The target is an HTH gntR-type domain-containing protein from Bacillota.

Target sequence: MFLIDVQSKTPIFEQLKKQILEFISIQVLSPNDKLPSVRSLASQLGVNPNTVAKAYQELETQGYIYTVKGKGCFISDNDTDAQIRLEKMKEFKDKVKEMKKYHIGKDGLYQTINEVYEEEYHD

Starting nanobody (VHH), numbered sequentially along the chain: QLQLVESGGGLVQAGGSLRLSCTASGSAYLMGWFRQGPGKEREFVAYIRVDNGTTYYADSVKGRFTISRDNAKNTLYLQMNSLKSEDTAVYYCAAWPAPEDISRVWGKGTRVTVSS

Here is the predicted structure of the unmutated complex.
């Protein structure tokens, strides 16, 4: 179910965390769906259990999943879409800071935003 | 035990279309298609969540392939359009009974050959 690239520069726990968030946002994972245990998922992916545990701990701290003692981890039933949007806006803000470092002006950013929202842009 | 039987593979020319089927003997939470090309590792193609119909595609097939399901027949489909030689592979149906269950079930595969 989950697709991890062990050769990527992106840490495996970050890849897993991003993919879980993506599945929540498109409703492949819905509120109260049970996640695989840390050990089961680590075995399936061929990764260290501590890597999976770190991803789950961060998702739980951010409110995207919750733990029920003796039953496992579950997708949160709060306004997870709002939380995902907030995290995506933080990532965008960091990318904008990087673009300022390379002297890209805000008019150029506005033009790019307009192009992305135009459907012809993706053909 | 859940069993999956694929069908619909064959030889088709580039630019052509083909429809794969996968009949399931039981219920699943998530179903999908994977493929393994010659000398390559098995790769993801598409998912469908059974109860709400939500789909998810690999970038390489977006806009060309459509995953769908007939709930009455318990059958998963993959409509493959605008086929390329790179799409030549054995296509596998996969199913997960529950989101926490990593013990996914595989079909035996159906071969698709796209000739140039």
């Amino acid at each position: 179910m989950f697709l991890i690239d062990v050769q990527s520069k992106t840490p495996i726990f970050e890849q897993l965390k991003k993919q879980i968030l993506e599945f929540i946002s498109i409703q492949v994972l819905s509120p109260n769906d049970k996640l695989p245990s840390v050990r089961s998922l680590a075995s399936q992916l061929g990764v260290n259990p501590n890597t999976v545990a770190k991803a789950y701990q961060e998702l739980e701290t951010q409110g995207y999943i919750y733990t029920v003692k003796g039953k496992g981890c579950f997708i949160s039933d709060n306004d997870t879409d709002a939380q995902i949007r907030l995290e995506k806006m933080k990532e965008f803000k960091d990318k904008v800071k990087e673009m300022k470092k390379y002297h890209i002006g805000k008019d150029g950013l506005y033009q790019t935003i307009n192009e992305v929202y135009e459907e012809e842009y993706h053909d | 035990q859940l069993q999956l039987v694929e069908s619909g593979g064959g030889l088709v020319q580039a630019g052509g279309s083909l429809r794969l089927s996968c009949t399931a003997s039981g219920s699943a939470y998530l179903m999908g298609w994977f493929r393994q090309g010659p000398g390559k590792e098995r790769e993801f193609v598409a998912y469908i969540r059974v109860d709400n119909g939500t789909t998810y595609y690999a970038d390489s097939v977006k806009g060309r392939f459509t995953i769908s399901r007939d709930n009455a027949k318990n059958t998963l489909y993959l409509q493959m359009n605008s086929l390329k030689s790179e799409d030549t592979a054995v296509y596998y149906c996969a199913a997960w009974p529950a989101p926490e269950d990593i013990s996914r079930v595989w079909g035996k595969g159906t071969r698709v050959t796209v000739s140039s």

All structures and binding outcomes here are predictions, with no affinity measurements behind them.

## Mutant 1: T54Y

Binder Thr54 becomes tyrosine in the starting design, which has no reliable binding pose and hence no assignable contacts. The mutant ranks worse, and the start remains the working design. The tyrosine variant cannot be placed with confidence either, so no contact explains the decline.

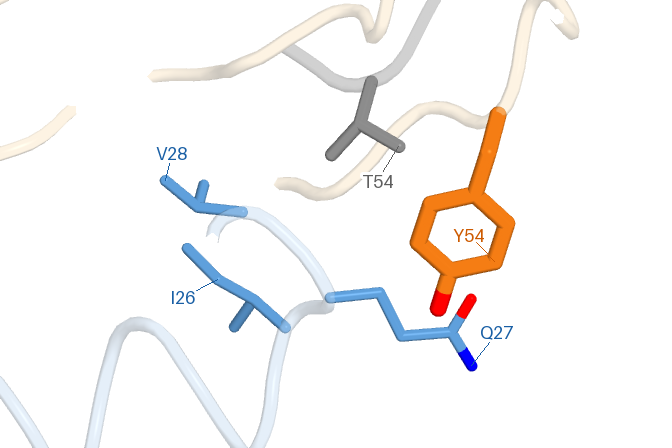
T54Y near target Ile26, Gln27 and Val28, with the old side chain in gray, the new one in orange and target residues in blue. These views use one predicted model apiece and draw its polar contacts as dashes; the discussion ignores those that don't recur across predictions.

## Mutant 2: T54L+P99H

Leucine replaces Thr54 and histidine replaces Pro99, neither of which has a defined partner on the target. Predicted affinity falls, and both mutations are dropped. The binding mode is still unresolved, and the effects of the two changes cannot be separated.

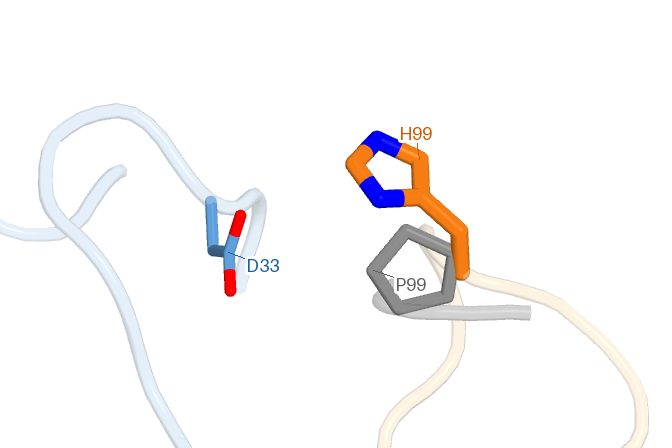
P99H beside target Asp33, with the old binder laid onto the new pose.

## Mutant 3: T54V

Thr54, with no assignable contacts, becomes valine, exchanging a hydroxyl for a methyl group. This mutant ranks far better and becomes the working design. The complex now adopts a well-defined pose, with binder Val54 against target Ile26 and Gln27. Because valine keeps threonine's branched shape, the gain probably comes from presenting a nonpolar surface there without adding bulk.

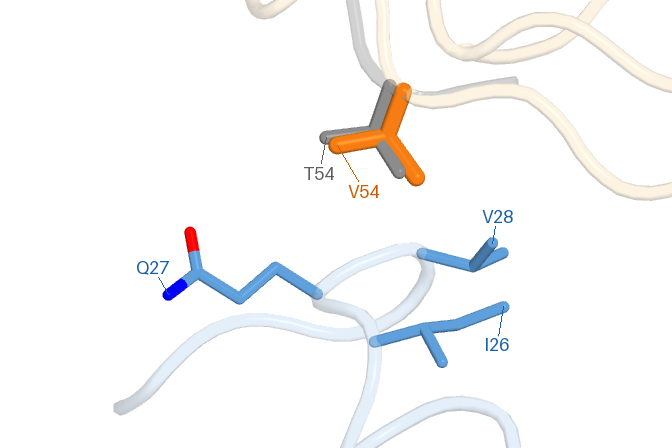
T54V with target Ile26, Gln27 and Val28.

## Mutant 4: Y47N+R49K

Binder Tyr47 hydrogen-bonds to the backbone of target Met1 and lies against Met1 and Phe23. Binder Arg49 contacts target Val28, hydrogen-bonds to its backbone and to Ser30, and forms a salt bridge with Asp33. With asparagine and lysine in their places, predicted affinity falls sharply.

No dependable pose remains. Asparagine lacks the aromatic surface, and lysine keeps the charge but not the guanidinium group that can bridge several acceptors. Either loss could be responsible.

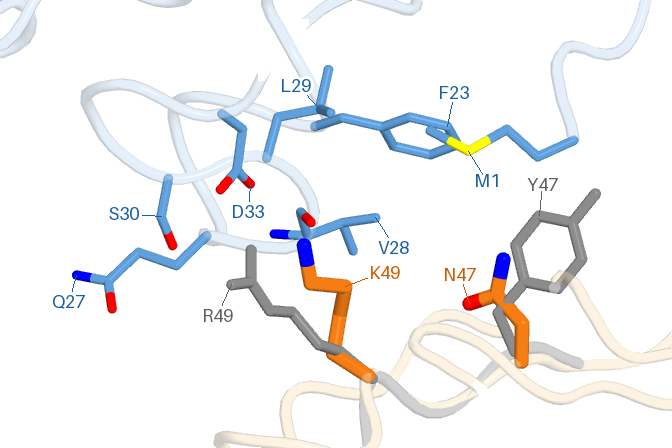
Y47N+R49K laid onto the earlier design's pose, with target Met1, Phe23, Val28, Ser30 and Asp33.

## Mutant 5: P99F+S103I

Larger hydrophobic residues replace binder Pro99, which rests against target Asp33, and binder Ser103, which has no consistent contact. The pair ranks far worse, and the binder's placement becomes uncertain. A phenyl ring may fit poorly beside Asp33, or the loop may need proline's rigidity, although a cost from Ile103 cannot be excluded.

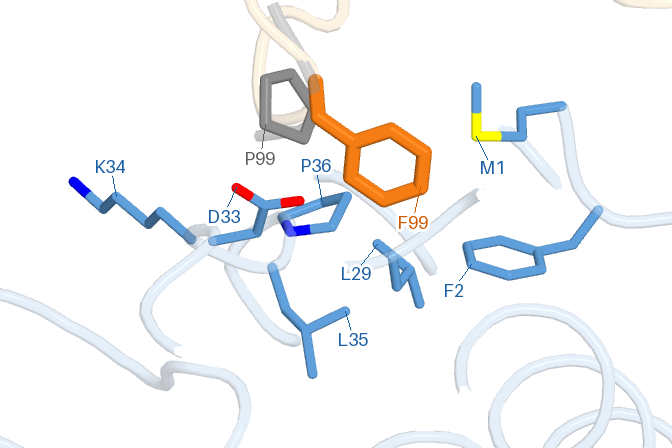
P99F among target Met1, Phe2, Leu29 and Asp33 to Pro36.

## Mutant 6: E100D+R104K

Both mutations preserve charge. Binder Glu100 makes a backbone-to-backbone hydrogen bond with target Lys34 and contacts Lys34 and Leu35, while binder Arg104 only grazes target Gln44. The mutant ranks worse than the working design. Asp100 and Lys104 make the same contacts as their predecessors, so the contacts do not account for the difference.

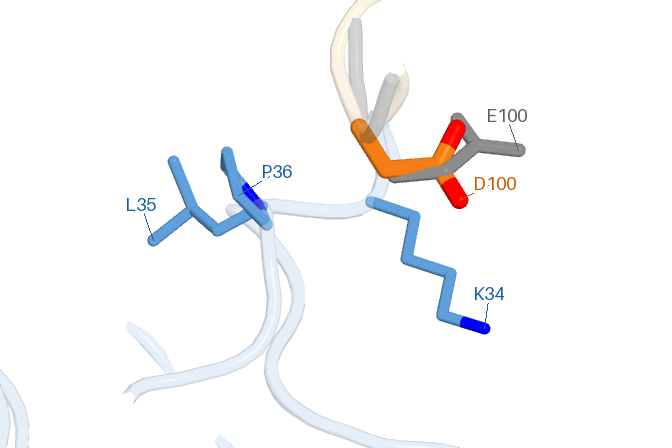
E100D alongside target Lys34, Leu35 and Pro36.

## Mutant 7: Y29F+I102V

Binder Tyr29 contacts target Met1 and hydrogen-bonds to the Val28 backbone. Binder Ile102 sits against target Pro36, Ser40 and Gln44, with a hydrogen bond from its backbone to Gln44. When they become phenylalanine and valine, predicted affinity rises, and both mutations join T54V in the working design.

Phe29 keeps the Met1 contact, and Val102 adds target Leu41 to isoleucine's packing partners. Both hydrogen bonds disappear, which suggests that neither is essential. Valine may sit more snugly against this target helix, but neither mutation is tested alone.

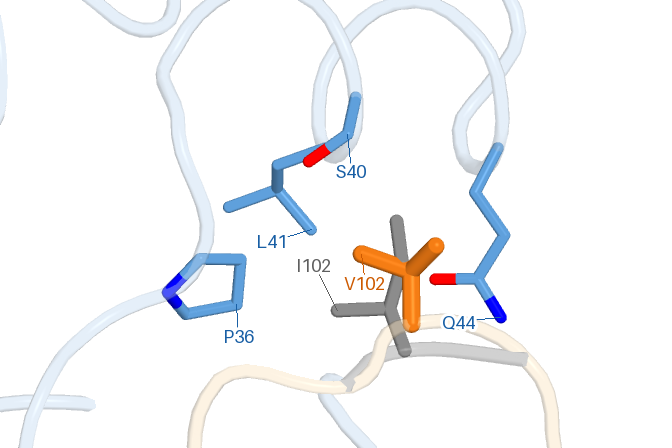
I102V with target Pro36, Ser40, Leu41 and Gln44.

## Mutant 8: Y47I+V54L

Isoleucine replaces binder Tyr47, which engages target Met1 and Phe23, and leucine replaces binder Val54, which now contacts target Gln27. The result is a large fall in predicted affinity, with no reliable pose. Isoleucine has no hydroxyl to offer the Met1 backbone, and leucine may be too long for position 54. Each position has also fared poorly in another pairing, so the cause is ambiguous.

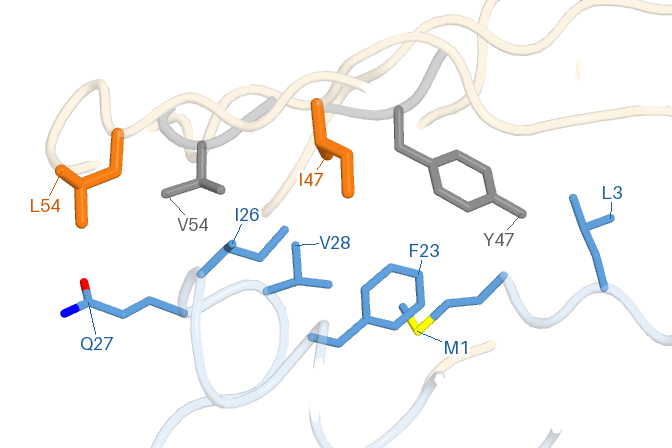
Y47I+V54L near target Met1, Leu3, Phe23, Ile26 and Gln27.

## Mutant 9: Y56N

Binder Tyr56 hydrogen-bonds to target Glu22 and lies across Glu22, Phe23 and Ile26 on a helix. With asparagine in its place, the design ranks far worse and no longer docks convincingly. Asparagine can form hydrogen bonds, but it probably lacks both the reach to Glu22 and the surface to cover the neighboring hydrophobic residues.

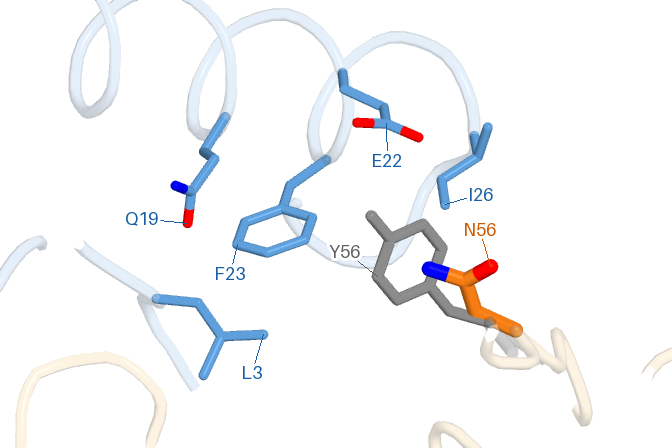
Y56N with target Leu3, Gln19, Glu22, Phe23 and Ile26.

## Mutant 10: W96Y+P99A

Binder Trp96, in contact with target Met1, becomes tyrosine, and binder Pro99, against target Asp33, becomes alanine. Predicted affinity falls steeply, and the complex loses its defined arrangement. Alanine may loosen a loop that proline holds in shape, or tyrosine's hydroxyl may be poorly accommodated near the methionine.

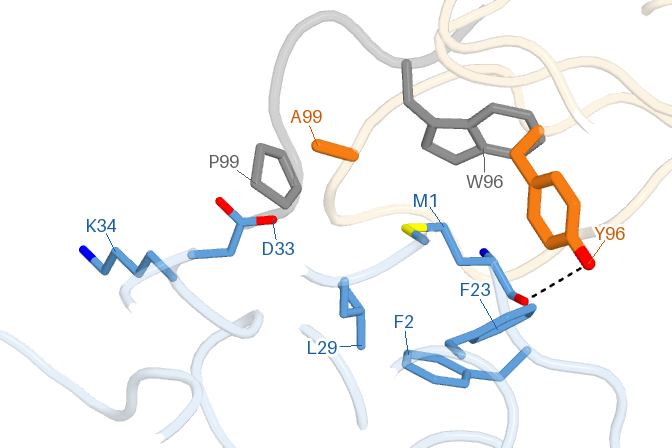
W96Y+P99A near target Met1, Phe2, Phe23, Asp33 and Lys34.

## Mutant 11: E100Y+V102G

Tyrosine replaces binder Glu100, the backbone partner of target Lys34. Glycine replaces binder Val102, which nestles among target Pro36, Ser40, Leu41 and Gln44. This combination ranks far worse.

Tyr100 retains both the backbone hydrogen bond and the packing with Lys34, whereas Gly102 merely brushes Gln44. Lost packing at position 102 is therefore the likelier cause, though the pair does not isolate it.

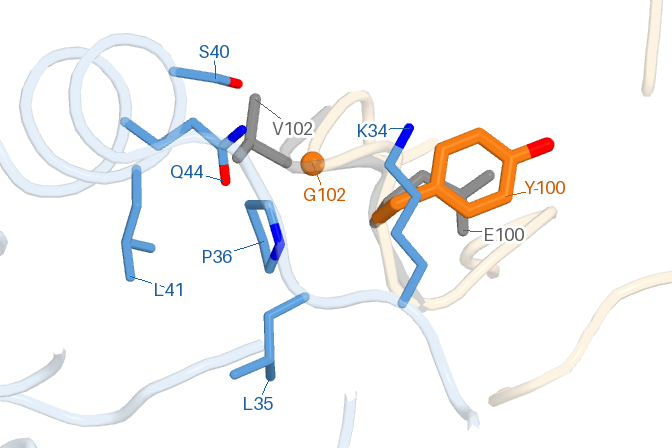
E100Y+V102G with target Lys34, Pro36, Ser40, Leu41 and Gln44.

## Mutant 12: W96L+S103E

Binder Trp96, against target Met1, becomes leucine, and binder Ser103, without a stable partner, becomes glutamate. The mutant ranks better, and the working design takes on both mutations.

Leu96 still contacts Met1, Glu103 makes marginal contact with target Gln44, and binder Arg104 gains a hydrogen bond to the backbone of target Phe2. A smaller, fully nonpolar residue at 96 may let the loop settle against the target's N-terminus, but the glutamate could also contribute.

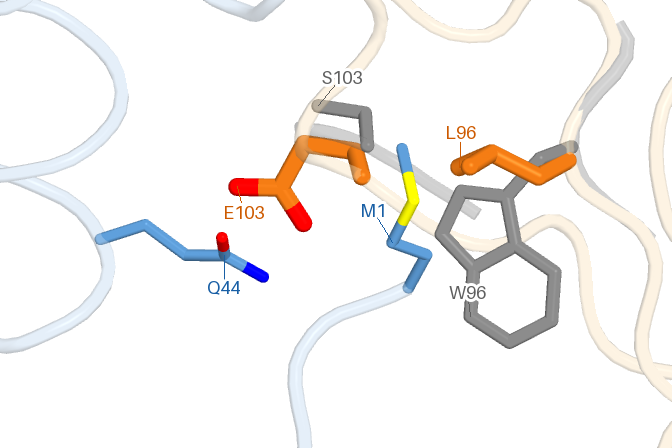
W96L+S103E with target Met1 and Gln44.

## Mutant 13: Y56Q

Glutamine replaces binder Tyr56, which hydrogen-bonds to target Glu22 and covers Glu22, Phe23 and Ile26. Predicted affinity falls by a wide margin.

Gln56 keeps only the Ile26 contact. Elsewhere, binder Phe34 and Phe44 lose target Leu3, and binder Tyr47 loses its hydrogen bond to target Met1. The tyrosine thus appears to help seat the wider interface as well as making its own contacts.

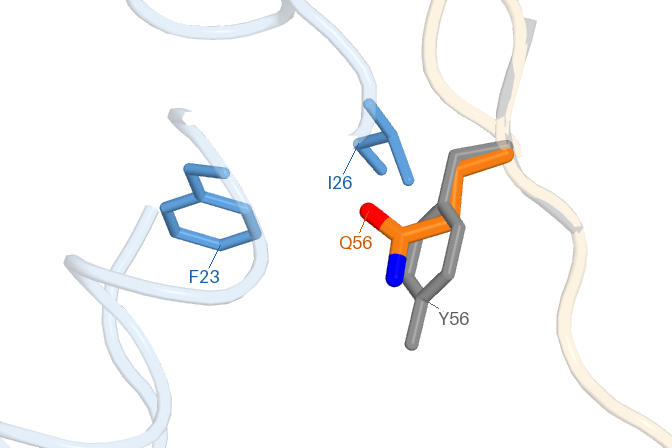
Y56Q beside target Phe23 and Ile26, with the old binder laid onto the new pose.

## Mutant 14: F29V+R49Y

Binder Phe29, which touches target Met1, becomes valine. Binder Arg49, which links target Val28, Ser30 and Asp33, becomes tyrosine. The design ranks far worse and cannot be positioned reliably. A neutral tyrosine cannot form the Asp33 salt bridge, and valine may fall short of Met1, so both changes are plausible causes.

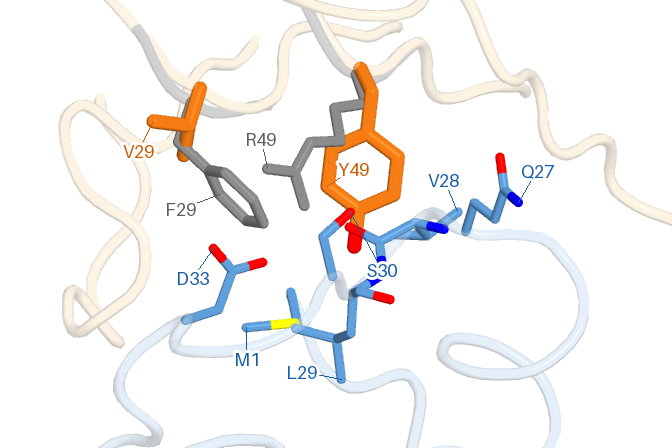
F29V+R49Y laid onto the earlier design's pose, with target Met1, Val28, Ser30 and Asp33.

## Mutant 15: V54Y+E103Y

Tyrosines replace binder Val54, against target Gln27, and binder Glu103, at the fringe of target Gln44. Predicted affinity falls heavily, leaving no trustworthy pose. Tyrosine at 54 also ranks worse in mutant 1, which suggests that the ring is too bulky there, although Tyr103 may add to the loss.

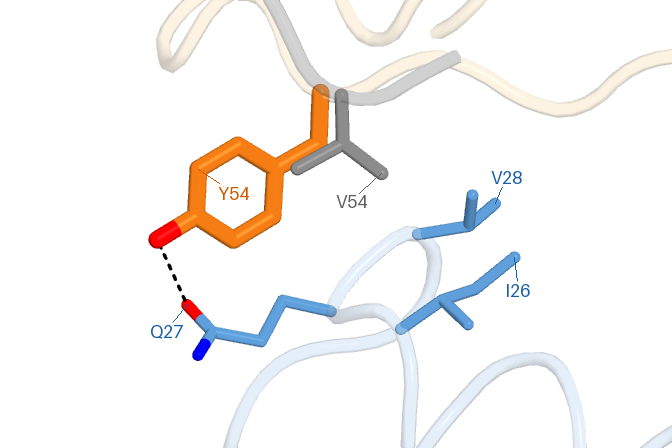
V54Y near target Ile26, Gln27 and Val28.

## Mutant 16: R49F+V102Y

Phenylalanine replaces binder Arg49, the partner of target Val28, Ser30 and Asp33. Tyrosine replaces binder Val102, which contacts target Pro36, Ser40, Leu41 and Gln44. The mutant ranks far worse, and its binding mode is undetermined. Phenylalanine can supply none of arginine's polar bonds, and tyrosine may overfill the space that valine occupies.

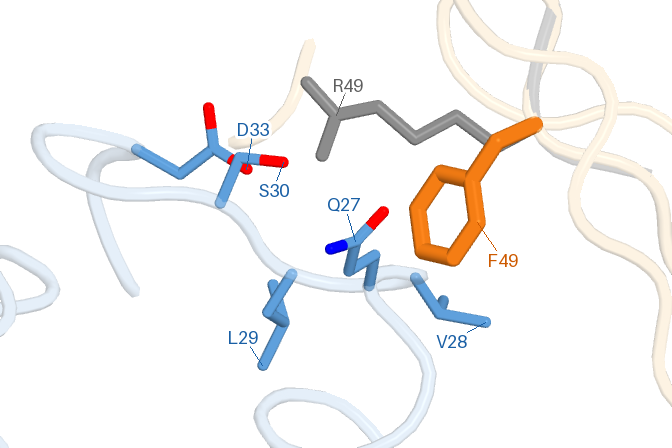
R49F laid onto the earlier design's pose, with target Gln27 to Ser30 and Asp33.

## Final design and interface preferences

The best design is mutant 12, which carries Y29F+T54V+W96L+I102V+S103E relative to the start. It ranks far better than the starting nanobody and has a confidently predicted interface.

Final sequence: QLQLVESGGGLVQAGGSLRLSCTASGSAFLMGWFRQGPGKEREFVAYIRVDNGVTYYADSVKGRFTISRDNAKNTLYLQMNSLKSEDTAVYYCAALPAPEDVERVWGKGTRVTVSS

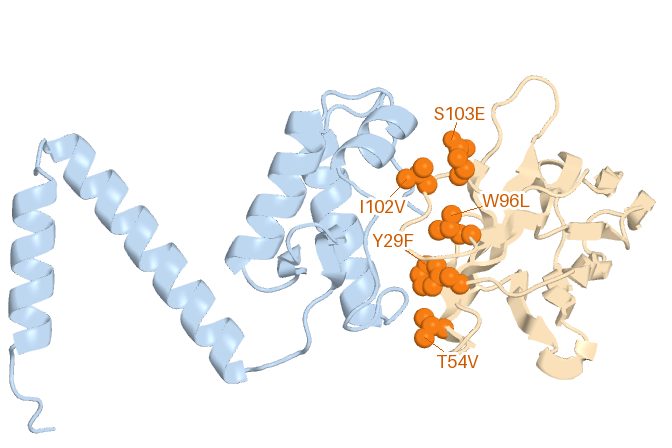
The whole final complex, with the target in pale blue, the binder in pale orange and side chains that differ from the start as orange spheres.

The predictions favor a hydrophobic surface around the target's N-terminus. Binder Phe29, Leu30, Tyr47 and Leu96 surround target Met1, while binder Phe34, Phe44 and Tyr47 meet target Leu3. Binder Tyr47 and Arg104 add hydrogen bonds to the backbone of this segment.

Along target Glu22 to Gln27, the preferred binder residues are tyrosine at 56, which combines ring packing with a hydrogen bond, and a small, nonpolar valine at 54. These two preferences are the best supported, because single mutations isolate them. The following target loop takes polar partners: binder Asn52 bonds to the Gln27 backbone, and binder Arg49 bridges Val28, Ser30 and Asp33. Farther along, the predictions favor binder Pro99 against target Asp33, a backbone pairing of binder Glu100 with target Lys34, and a compact aliphatic residue at binder position 102 against target Pro36, Ser40, Leu41 and Gln44.

The predictions disfavor amide side chains at binder position 56 and bulky ones at 54. On the less direct evidence of paired mutations, they also argue against replacing Tyr47, Arg49 or Pro99, and against either glycine or tyrosine at 102.